# Binding a strand edge and an apolar loop on ribosomal protein eL30

This site poses a mixed chemical problem. An exposed strand edge and a glycine-containing turn present backbone groups that must trade water for other hydrogen-bond partners, while a proline and a phenylalanine nearby offer apolar surface, with arginines on the flanks. The target is the large ribosomal subunit protein eL30 from a Hadesarchaea archaeon, and the binder is a 91-residue miniprotein.

Target sequence: MDMEKELARAMQTGKVVLGTDRSLKAVKRGEAKLVILASNCPEDVADDFKHYSKISELKVIHLDKNSRELGIICGVPFTVNVLAVIDPGDSAILSAVGSG

Starting binder: NSEYSEEDEEVAKELIKTWKKFGLSKKEIKALAEDFEDFDESTEEEEALEMLEKYNKRYKELVNPNIEFDPDENDPYRQARLLKIIYKLLQ

Predicted structure:
Amino acid sequence: MDMEKELARAMQTGKVVLGTDRSLKAVKRGEAKLVILASNCPEDVADDFKHYSKISELKVIHLDKNSRELGIICGVPFTVNVLAVIDPGDSAILSAVGSG
Amino acid sequence: NSEYSEEDEEVAKELIKTWKKFGLSKKEIKALAEDFEDFDESTEEEEALEMLEKYNKRYKELVNPNIEFDPDENDPYRQARLLKIIYKLLQ
Repeated sequence: MDMEKELARAMQTGKVVLGTDRSLKAVKRGEAKLVILASNCPEDVADDFKHYSKISELKVIHLDKNSRELGIICGVPFTVNVLAVIDPGDSAILSAVGSG
Repeated sequence: NSEYSEEDEEVAKELIKTWKKFGLSKKEIKALAEDFEDFDESTEEEEALEMLEKYNKRYKELVNPNIEFDPDENDPYRQARLLKIIYKLLQ
């Protein structure tokens, strides 16, 4: 399963939050179904999200892309350390993570 | 320094490719970046942020209204410079 292709589809048809603070808020509110972390996401930031995955059904993964590359995949001119998928839309991104 | 880096130009080219994959036409991609034609490093930070808010609104109109932006990078001049490079590349 191509995670970049499914993320691109989620960006076009779903609901996605790009950035650390708003992603964490979405997780705390129980709205996020998946969190994707850049490969160079600071460890202390990543640990906050991993904590929530232990106490909820939230899935948290590292993509093999740094924050610059992740921003490019999402079509934005800024780096993205963290993003949260609230609604996968037409993507299979949630199924791809669950099969791992 | 007002000179474009090779890194910024490469990122700009990759962003154009991504937007084409999203199905945007050349005209639509130009619309995302057209407000940045006259941007330079002497622009006030507050003005640069206002220009980026316009970009965010156009992104939502052309790509997906359900995307929320909370950039981890806090450098509005780099973001604006990338959009200016994109506009120039599409001329």

All structures and binding outcomes here are computed predictions, with no measured affinities behind them.

Initially, the binder's helix 1 lies across target Arg68, Ile72 and Gly75, while helices 3 and 4 meet the target loop around Pro77. A short binder strand pairs with target Val16 and Leu18. Each candidate makes substitutions in the incumbent, the best binder so far, and is compared with it.

## Helix 1 and the loop after the strand

The first candidate, Glu7→Val/Glu73→Asp, leaves predicted affinity about the same. Valine still touches target Arg68 but cannot form the salt bridge, and the shorter Asp73 loses the hydrogen bond to the backbone of target Thr79. Neither interaction seems essential, and the starting design remains the incumbent.

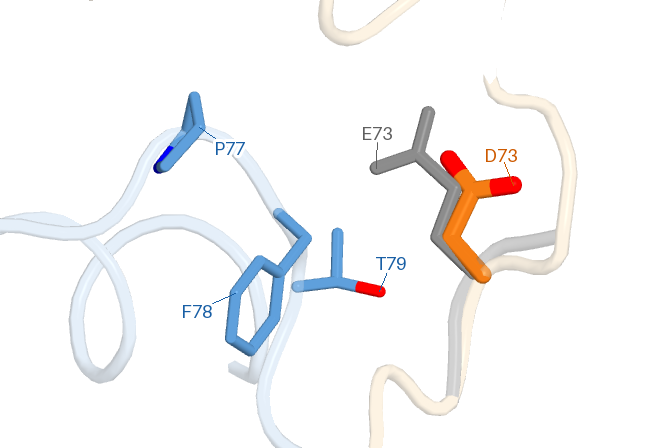
Glu73→Asp beside target Pro77, Phe78 and Thr79, with the old side chain gray, the new one orange and target residues blue. In every panel, a dashed line is a polar contact in that particular model; the description keeps to bonds found in a majority of the models.

With Glu14→Tyr/Pro71→Leu, predicted affinity falls. Tyrosine rests on target Ile72 as glutamate did, while Leu71 gives up proline's contact with target Phe78. Binder Asp72 takes up contact with that ring and Asp70 gains a salt bridge to target Arg22, so the contacts give no clear explanation. Proline's rigidity may matter.

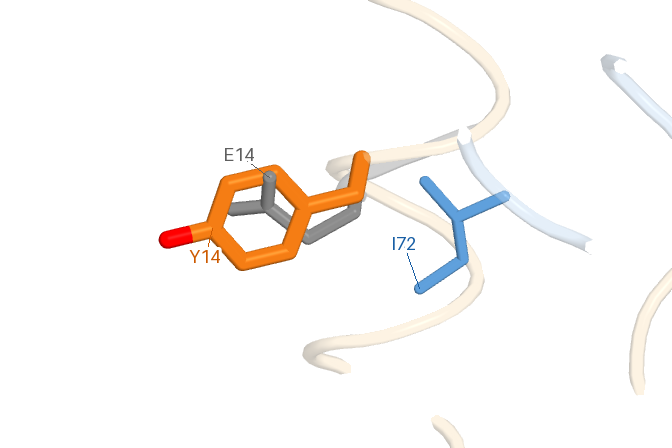
Glu14→Tyr next to target Ile72.

Thr18→Met/Phe22→Gln is a much poorer predicted binder. Methionine reaches target Ile72 and Ile73, but has no hydroxyl to keep threonine's hydrogen bond to the Ile72 backbone. Gln22 bonds to target Gln12 through its own backbone and abandons the ring's packing against target Ala8, Gln12 and Cys74. Either loss could be responsible.

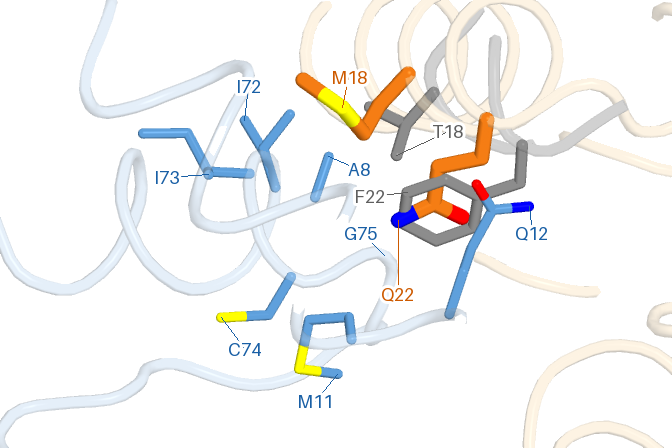
Thr18→Met and Phe22→Gln among target Ala8, Gln12, Ile72, Ile73 and Cys74.

Predicted affinity is lower for Phe22→Leu/Asp72→Tyr. Leucine keeps target Ala8 and Gln12 but no longer reaches Cys74. Tyr72 finds no stable partner, whereas aspartate hydrogen-bonded to target Thr20 and Asn81. Binder Tyr55 also loses its bond to the backbone of target Gly75.

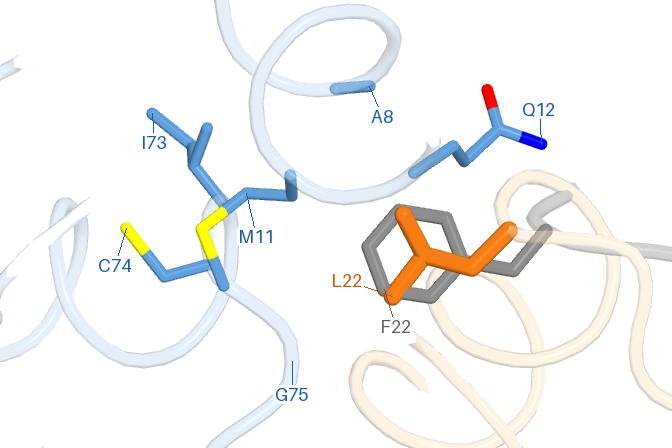
Phe22→Leu facing target Ala8, Gln12 and Cys74.

Leu15→Met/Asp70→Leu brings a large fall in predicted affinity. Met15 holds target Val76 and Pro77 but leaves Gly75. Asp70 paired its backbone with target Leu18 and hydrogen-bonded to the backbone of target Asp21 and Arg22; leucine merely leans on Arg22. A carboxylate suits exposed backbone amides, so I suspect this loss, although the pair cannot be separated.

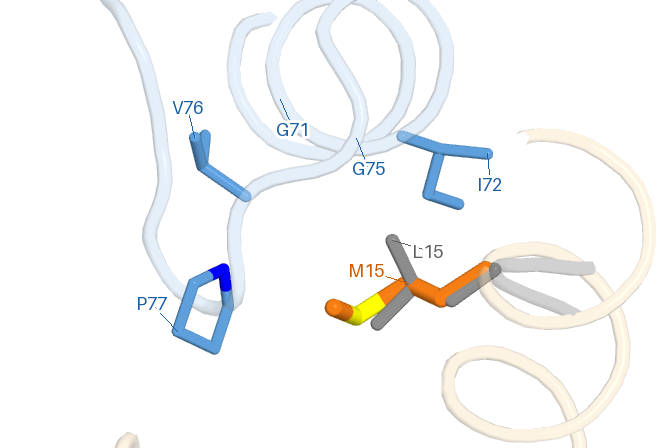
Leu15→Met against target Gly75, Val76 and Pro77.

For Thr18→Leu/Asp72→Val, predicted affinity is again far lower. Leu18 touches target Gly75 without bonding to Ile72, and Val72 makes no lasting contact. Binder Tyr55 also loses its bond to target Gly75. Replacing small polar groups with hydrocarbon probably leaves target backbone unsatisfied. The starting design is still the incumbent.

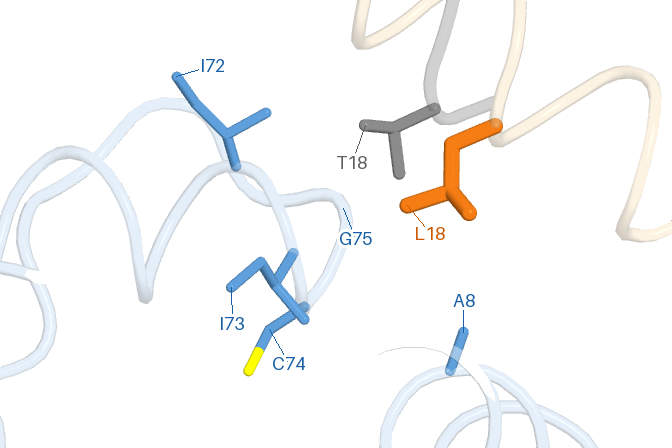
Thr18→Leu near target Ile72 and Gly75.

## Helices 3 and 4 at the target's proline loop

With Asn56→Tyr/Leu82→Ile, predicted affinity rises. Asn56 had no persistent contact, whereas tyrosine reaches target Phe78, and Ile82 packs against target Pro77 as leucine did. Covering an apolar ring with another ring is a plausible gain, though isoleucine may contribute too. This candidate becomes the incumbent, and both substitutions are carried forward.

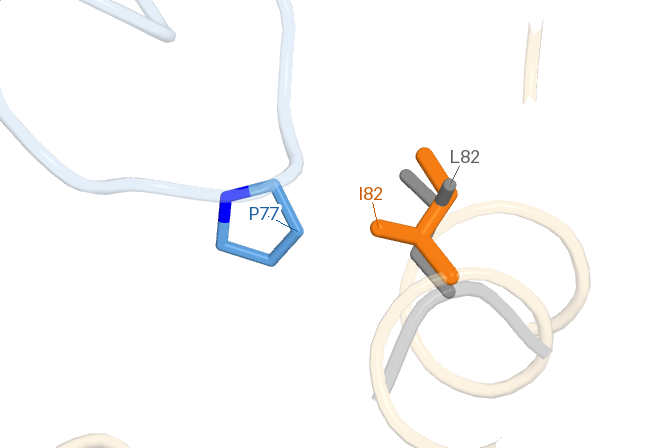
Leu82→Ile beside target Pro77.

Tyr55→Gln/Val63→Arg is a poorer predicted binder. Tyr55 did two jobs, bonding to the backbone of target Gly75 and covering Pro77, and glutamine does neither. Arg63 packs against target Gln12, which valine only grazed, but that apparently does not compensate. Binder Tyr59 and Asn64 also stop packing against target Met11.

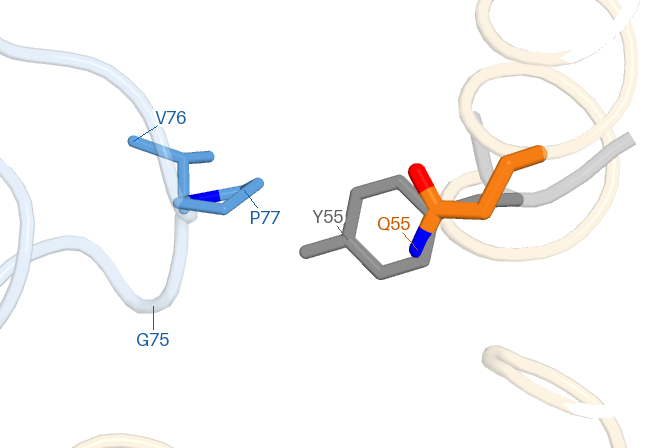
Tyr55→Gln near target Gly75, Val76 and Pro77.

## The strand edge and the apolar patch

Val11→Glu/Glu68→His has little effect on predicted affinity. Glu11 keeps valine's contacts with target Arg68 and Ile72 and adds a salt bridge to Arg68. His68 preserves the backbone pairing with target Val16 and Leu18 and hydrogen-bonds to target Arg22. These polar additions may only repay the cost of shedding water, and the incumbent stays.

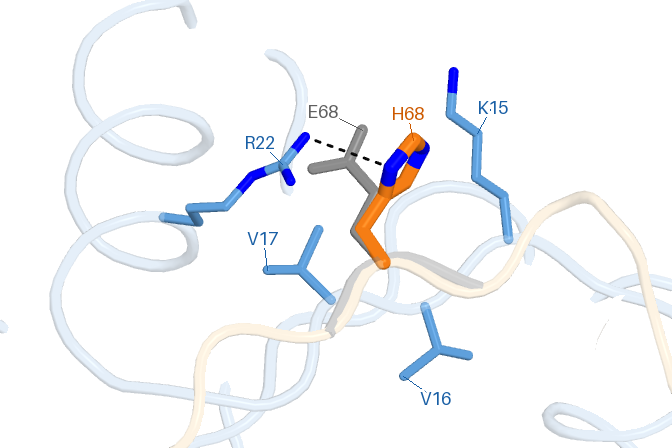
Glu68→His alongside target Lys15, Val16, Val17 and Arg22.

Predicted affinity holds steady with Tyr59→Phe/Gln79→Leu. Phe59 still packs against target Met11 and Gly75, without the hydroxyl that bonded to the Cys74 backbone. Leu79 covers target Pro77 and Phe78 as glutamine did. The hydroxyl looks dispensable in this pairing, as do binder Asp72's bonds to target Thr20, which also disappear.

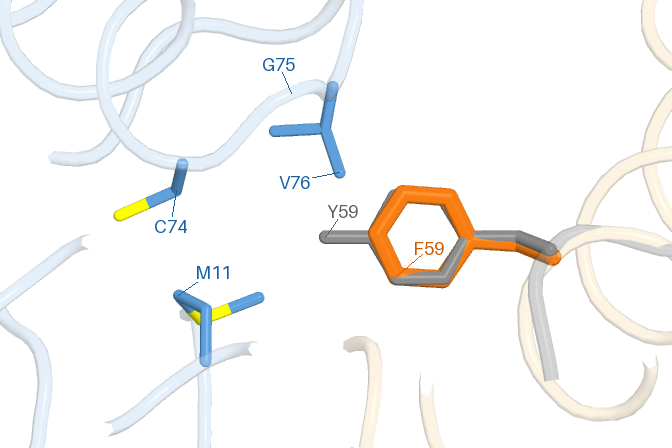
Tyr59→Phe among target Met11, Cys74, Gly75 and Val76.

Glu68→Asn/Gln79→Tyr is likewise a comparable predicted binder, and is not kept. Asn68 maintains the strand pairing and adds a hydrogen bond to target Arg22, while Tyr79 lies on target Pro77 and Phe78. Both positions appear permissive, presumably because different side chains can preserve the same core contacts.

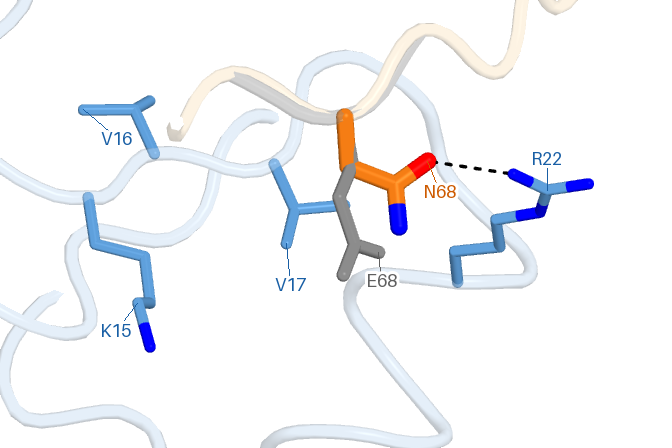
Glu68→Asn beside target Val16, Val17 and Arg22.

Predicted affinity falls steeply for Leu15→Tyr/Asn74→Leu. Tyr15 adds contact with target Ile72 and a bond to the Val76 backbone, but Leu74 loses asparagine's hydrogen bonds to target Thr79 and its packing on Phe78. Binder Glu7 and Val11 also stop packing against target Arg68. The larger ring may displace helix 1, or the loop may need its asparagine.

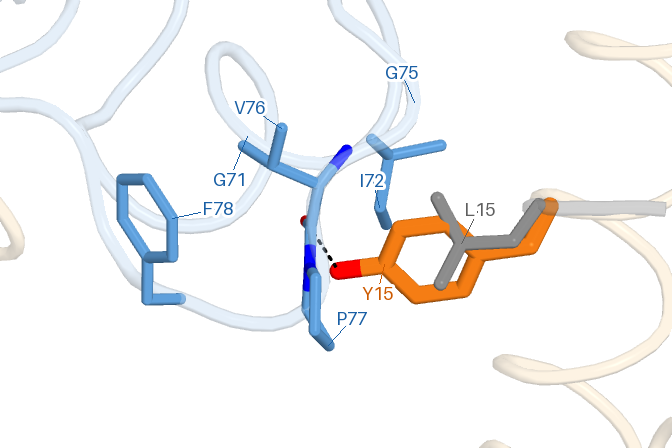
Leu15→Tyr against target Ile72, Gly75, Val76 and Pro77.

Glu7→Asp/Asp72→Glu leaves predicted affinity essentially unchanged. Asp7 retains the salt bridge to target Arg68. Glu72 trades hydrogen bonds with target Thr20 for one to the backbone of target Asp21, still close to that residue's negative charge. Both acids seem able to adjust to a change in length, and the incumbent stands.

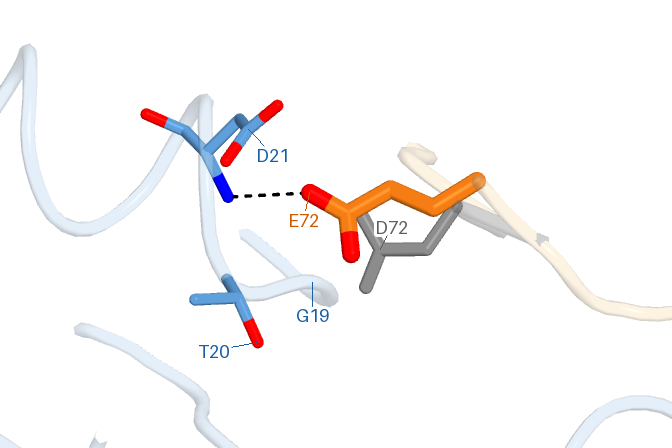
Asp72→Glu next to target Gly19, Thr20 and Asp21.

## Around target Met11 and the neighboring strand

Asn64→Tyr/Gln79→Leu is a far poorer predicted binder. Tyrosine touches target Met11 and Gln12 but loses asparagine's bonds to the backbone of target Met11 and Gly14, at the end of a helix. Binder Phe22 and Tyr55 lose contacts too. Leu79 keeps its packing and was tolerated earlier alongside Phe59, so position 64 is the likelier cause.

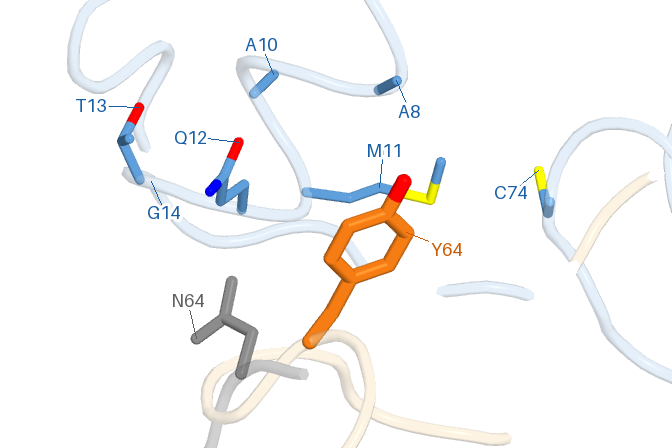
Asn64→Tyr near target Met11, Gln12 and Gly14.

With Phe22→Ala/Leu83→Met, predicted affinity is lower. Alanine touches only target Gln12, where the ring also covered Ala8, Met11 and Cys74. Met83 keeps leucine's contact with target Pro77. Every candidate replacing Phe22 has lost ground, suggesting that this patch needs a broad apolar side chain, though each carried a second substitution.

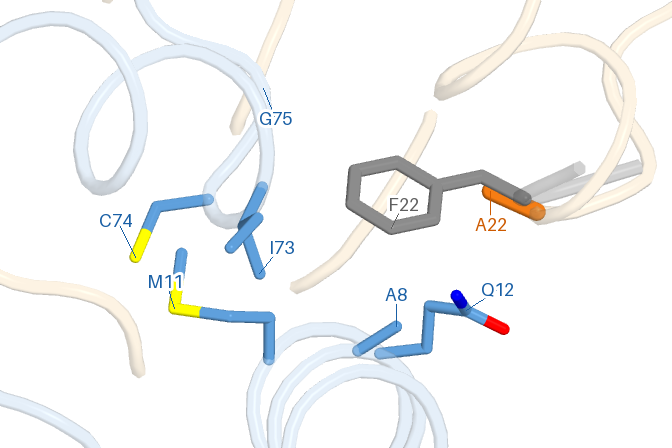
Phe22→Ala facing target Ala8, Met11, Gln12 and Cys74.

Predicted affinity drops sharply with Ile67→Phe/Phe69→Gln. Phe67 takes over contact with target Val76 and keeps Leu18, but leaves Met11 and Val16. Gln69 forms a backbone bond to target Arg22 and surrenders the packing on target Leu18, Val76 and Phe78. Binder Asn66 and Glu68 lose their pairing with target Val16, suggesting that the original side chains help seat the strand.

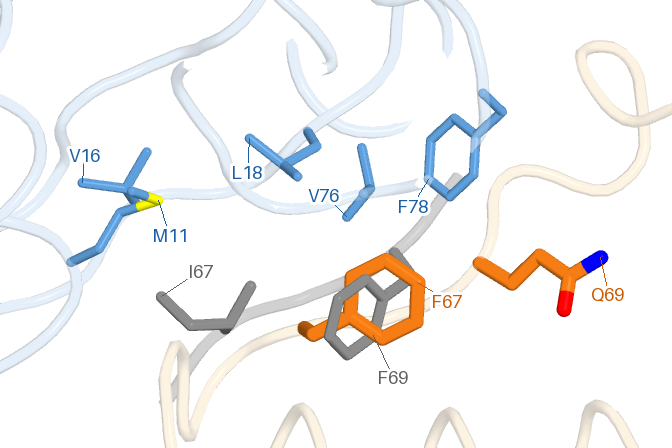
Ile67→Phe and Phe69→Gln over target Met11, Val16, Leu18, Val76 and Phe78.

Val11→Met/Asn64→Thr also has much lower predicted affinity. The binder's methionine extends to target Pro77 and Phe78, while Thr64 keeps the backbone bond to target Met11 but misses Gly14. Binder Glu7 leaves target Arg68, and Tyr55 loses its bond to target Gly75. Asparagine's amide may fit this helix end especially well, though crowding by methionine could contribute.

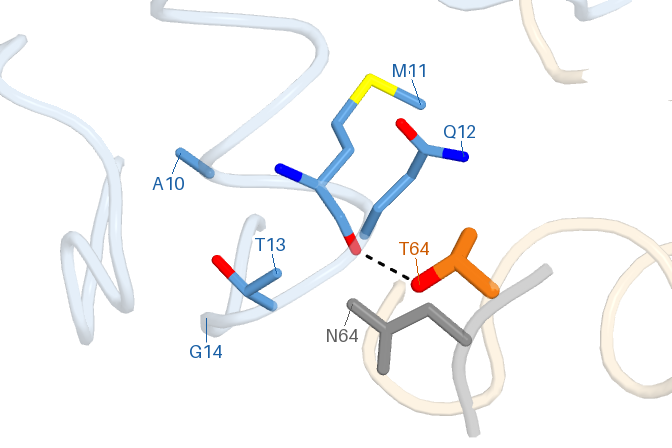
Asn64→Thr beside target Met11, Gln12 and Gly14.

Trp19→Tyr/Glu68→Ile is a better predicted binder and becomes the incumbent. Tyr19 retains tryptophan's packing and backbone hydrogen bond at target Gly75. Ile68 keeps the strand pairing and packs against target Arg22 as well as Val17, while binder Thr18 and Tyr59 regain contact with target Gly75 and Val76, respectively. Isoleucine's preference for strands may help, as may the smaller ring; their contributions are not separated.

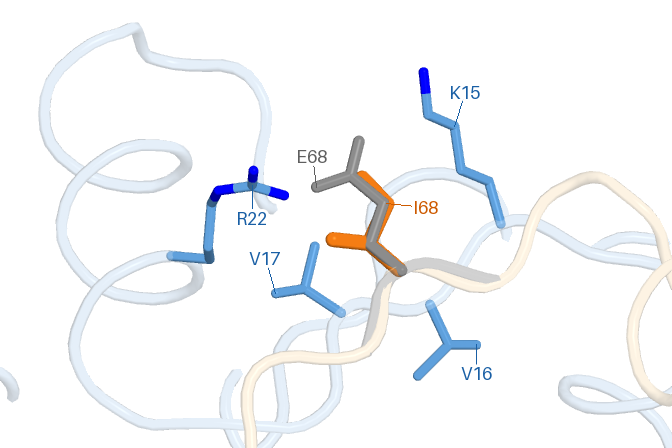
Glu68→Ile alongside target Lys15, Val16, Val17 and Arg22.

## The whole interface

The best design carries Trp19→Tyr/Asn56→Tyr/Glu68→Ile/Leu82→Ile. Its predicted affinity is higher than that of the starting design, and its interface is modelled with confidence.

Final binder: NSEYSEEDEEVAKELIKTYKKFGLSKKEIKALAEDFEDFDESTEEEEALEMLEKYYKRYKELVNPNIIFDPDENDPYRQARILKIIYKLLQ

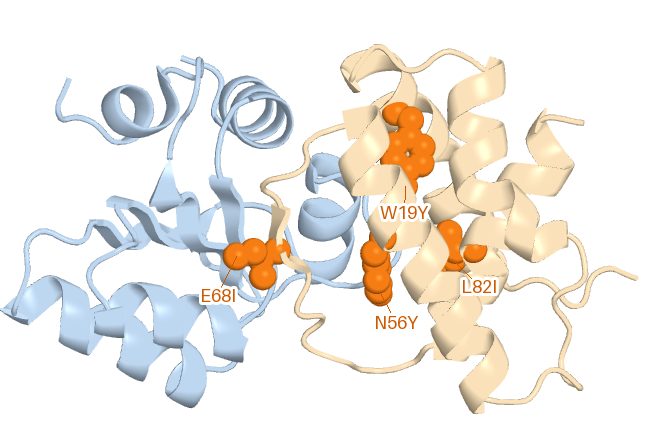
The final complex, with the target pale blue, the binder pale orange and side chains that differ from the start as orange spheres.

The predictions favor a binder that satisfies the target's exposed backbone while covering the apolar surface beside it. Since substitutions came in pairs, individual preferences remain inferences. Binder Thr18, Tyr19 and Tyr55 donate hydrogen bonds to the backbone of target Ile72 and Gly75, and every candidate losing the Tyr55 bond is a poorer predicted binder. Binder Asn64 caps the target helix ending near Gly14, and Asp70 meets the start of the next. Both positions appear to need compact polar groups.

For packing, the predictions favor binder Phe22 against target Ala8 and Cys74, and Ile67 and Phe69 over target Leu18. Leu15, Ile82 and Leu83 of the binder surround target Pro77, while its Tyr56 and Pro71 meet target Phe78. Position 68 accepts several side chains that preserve the strand pairing, with isoleucine in the best design, and position 79 is also tolerant.

The changes to avoid are hydrophobic replacements at binder positions 18, 64, 70, 72 and 74, smaller side chains at 22, 55 and 69, and probably extra reach at 15. Added salt bridges or hydrogen bonds to the flanking arginines bring no evident predicted gain.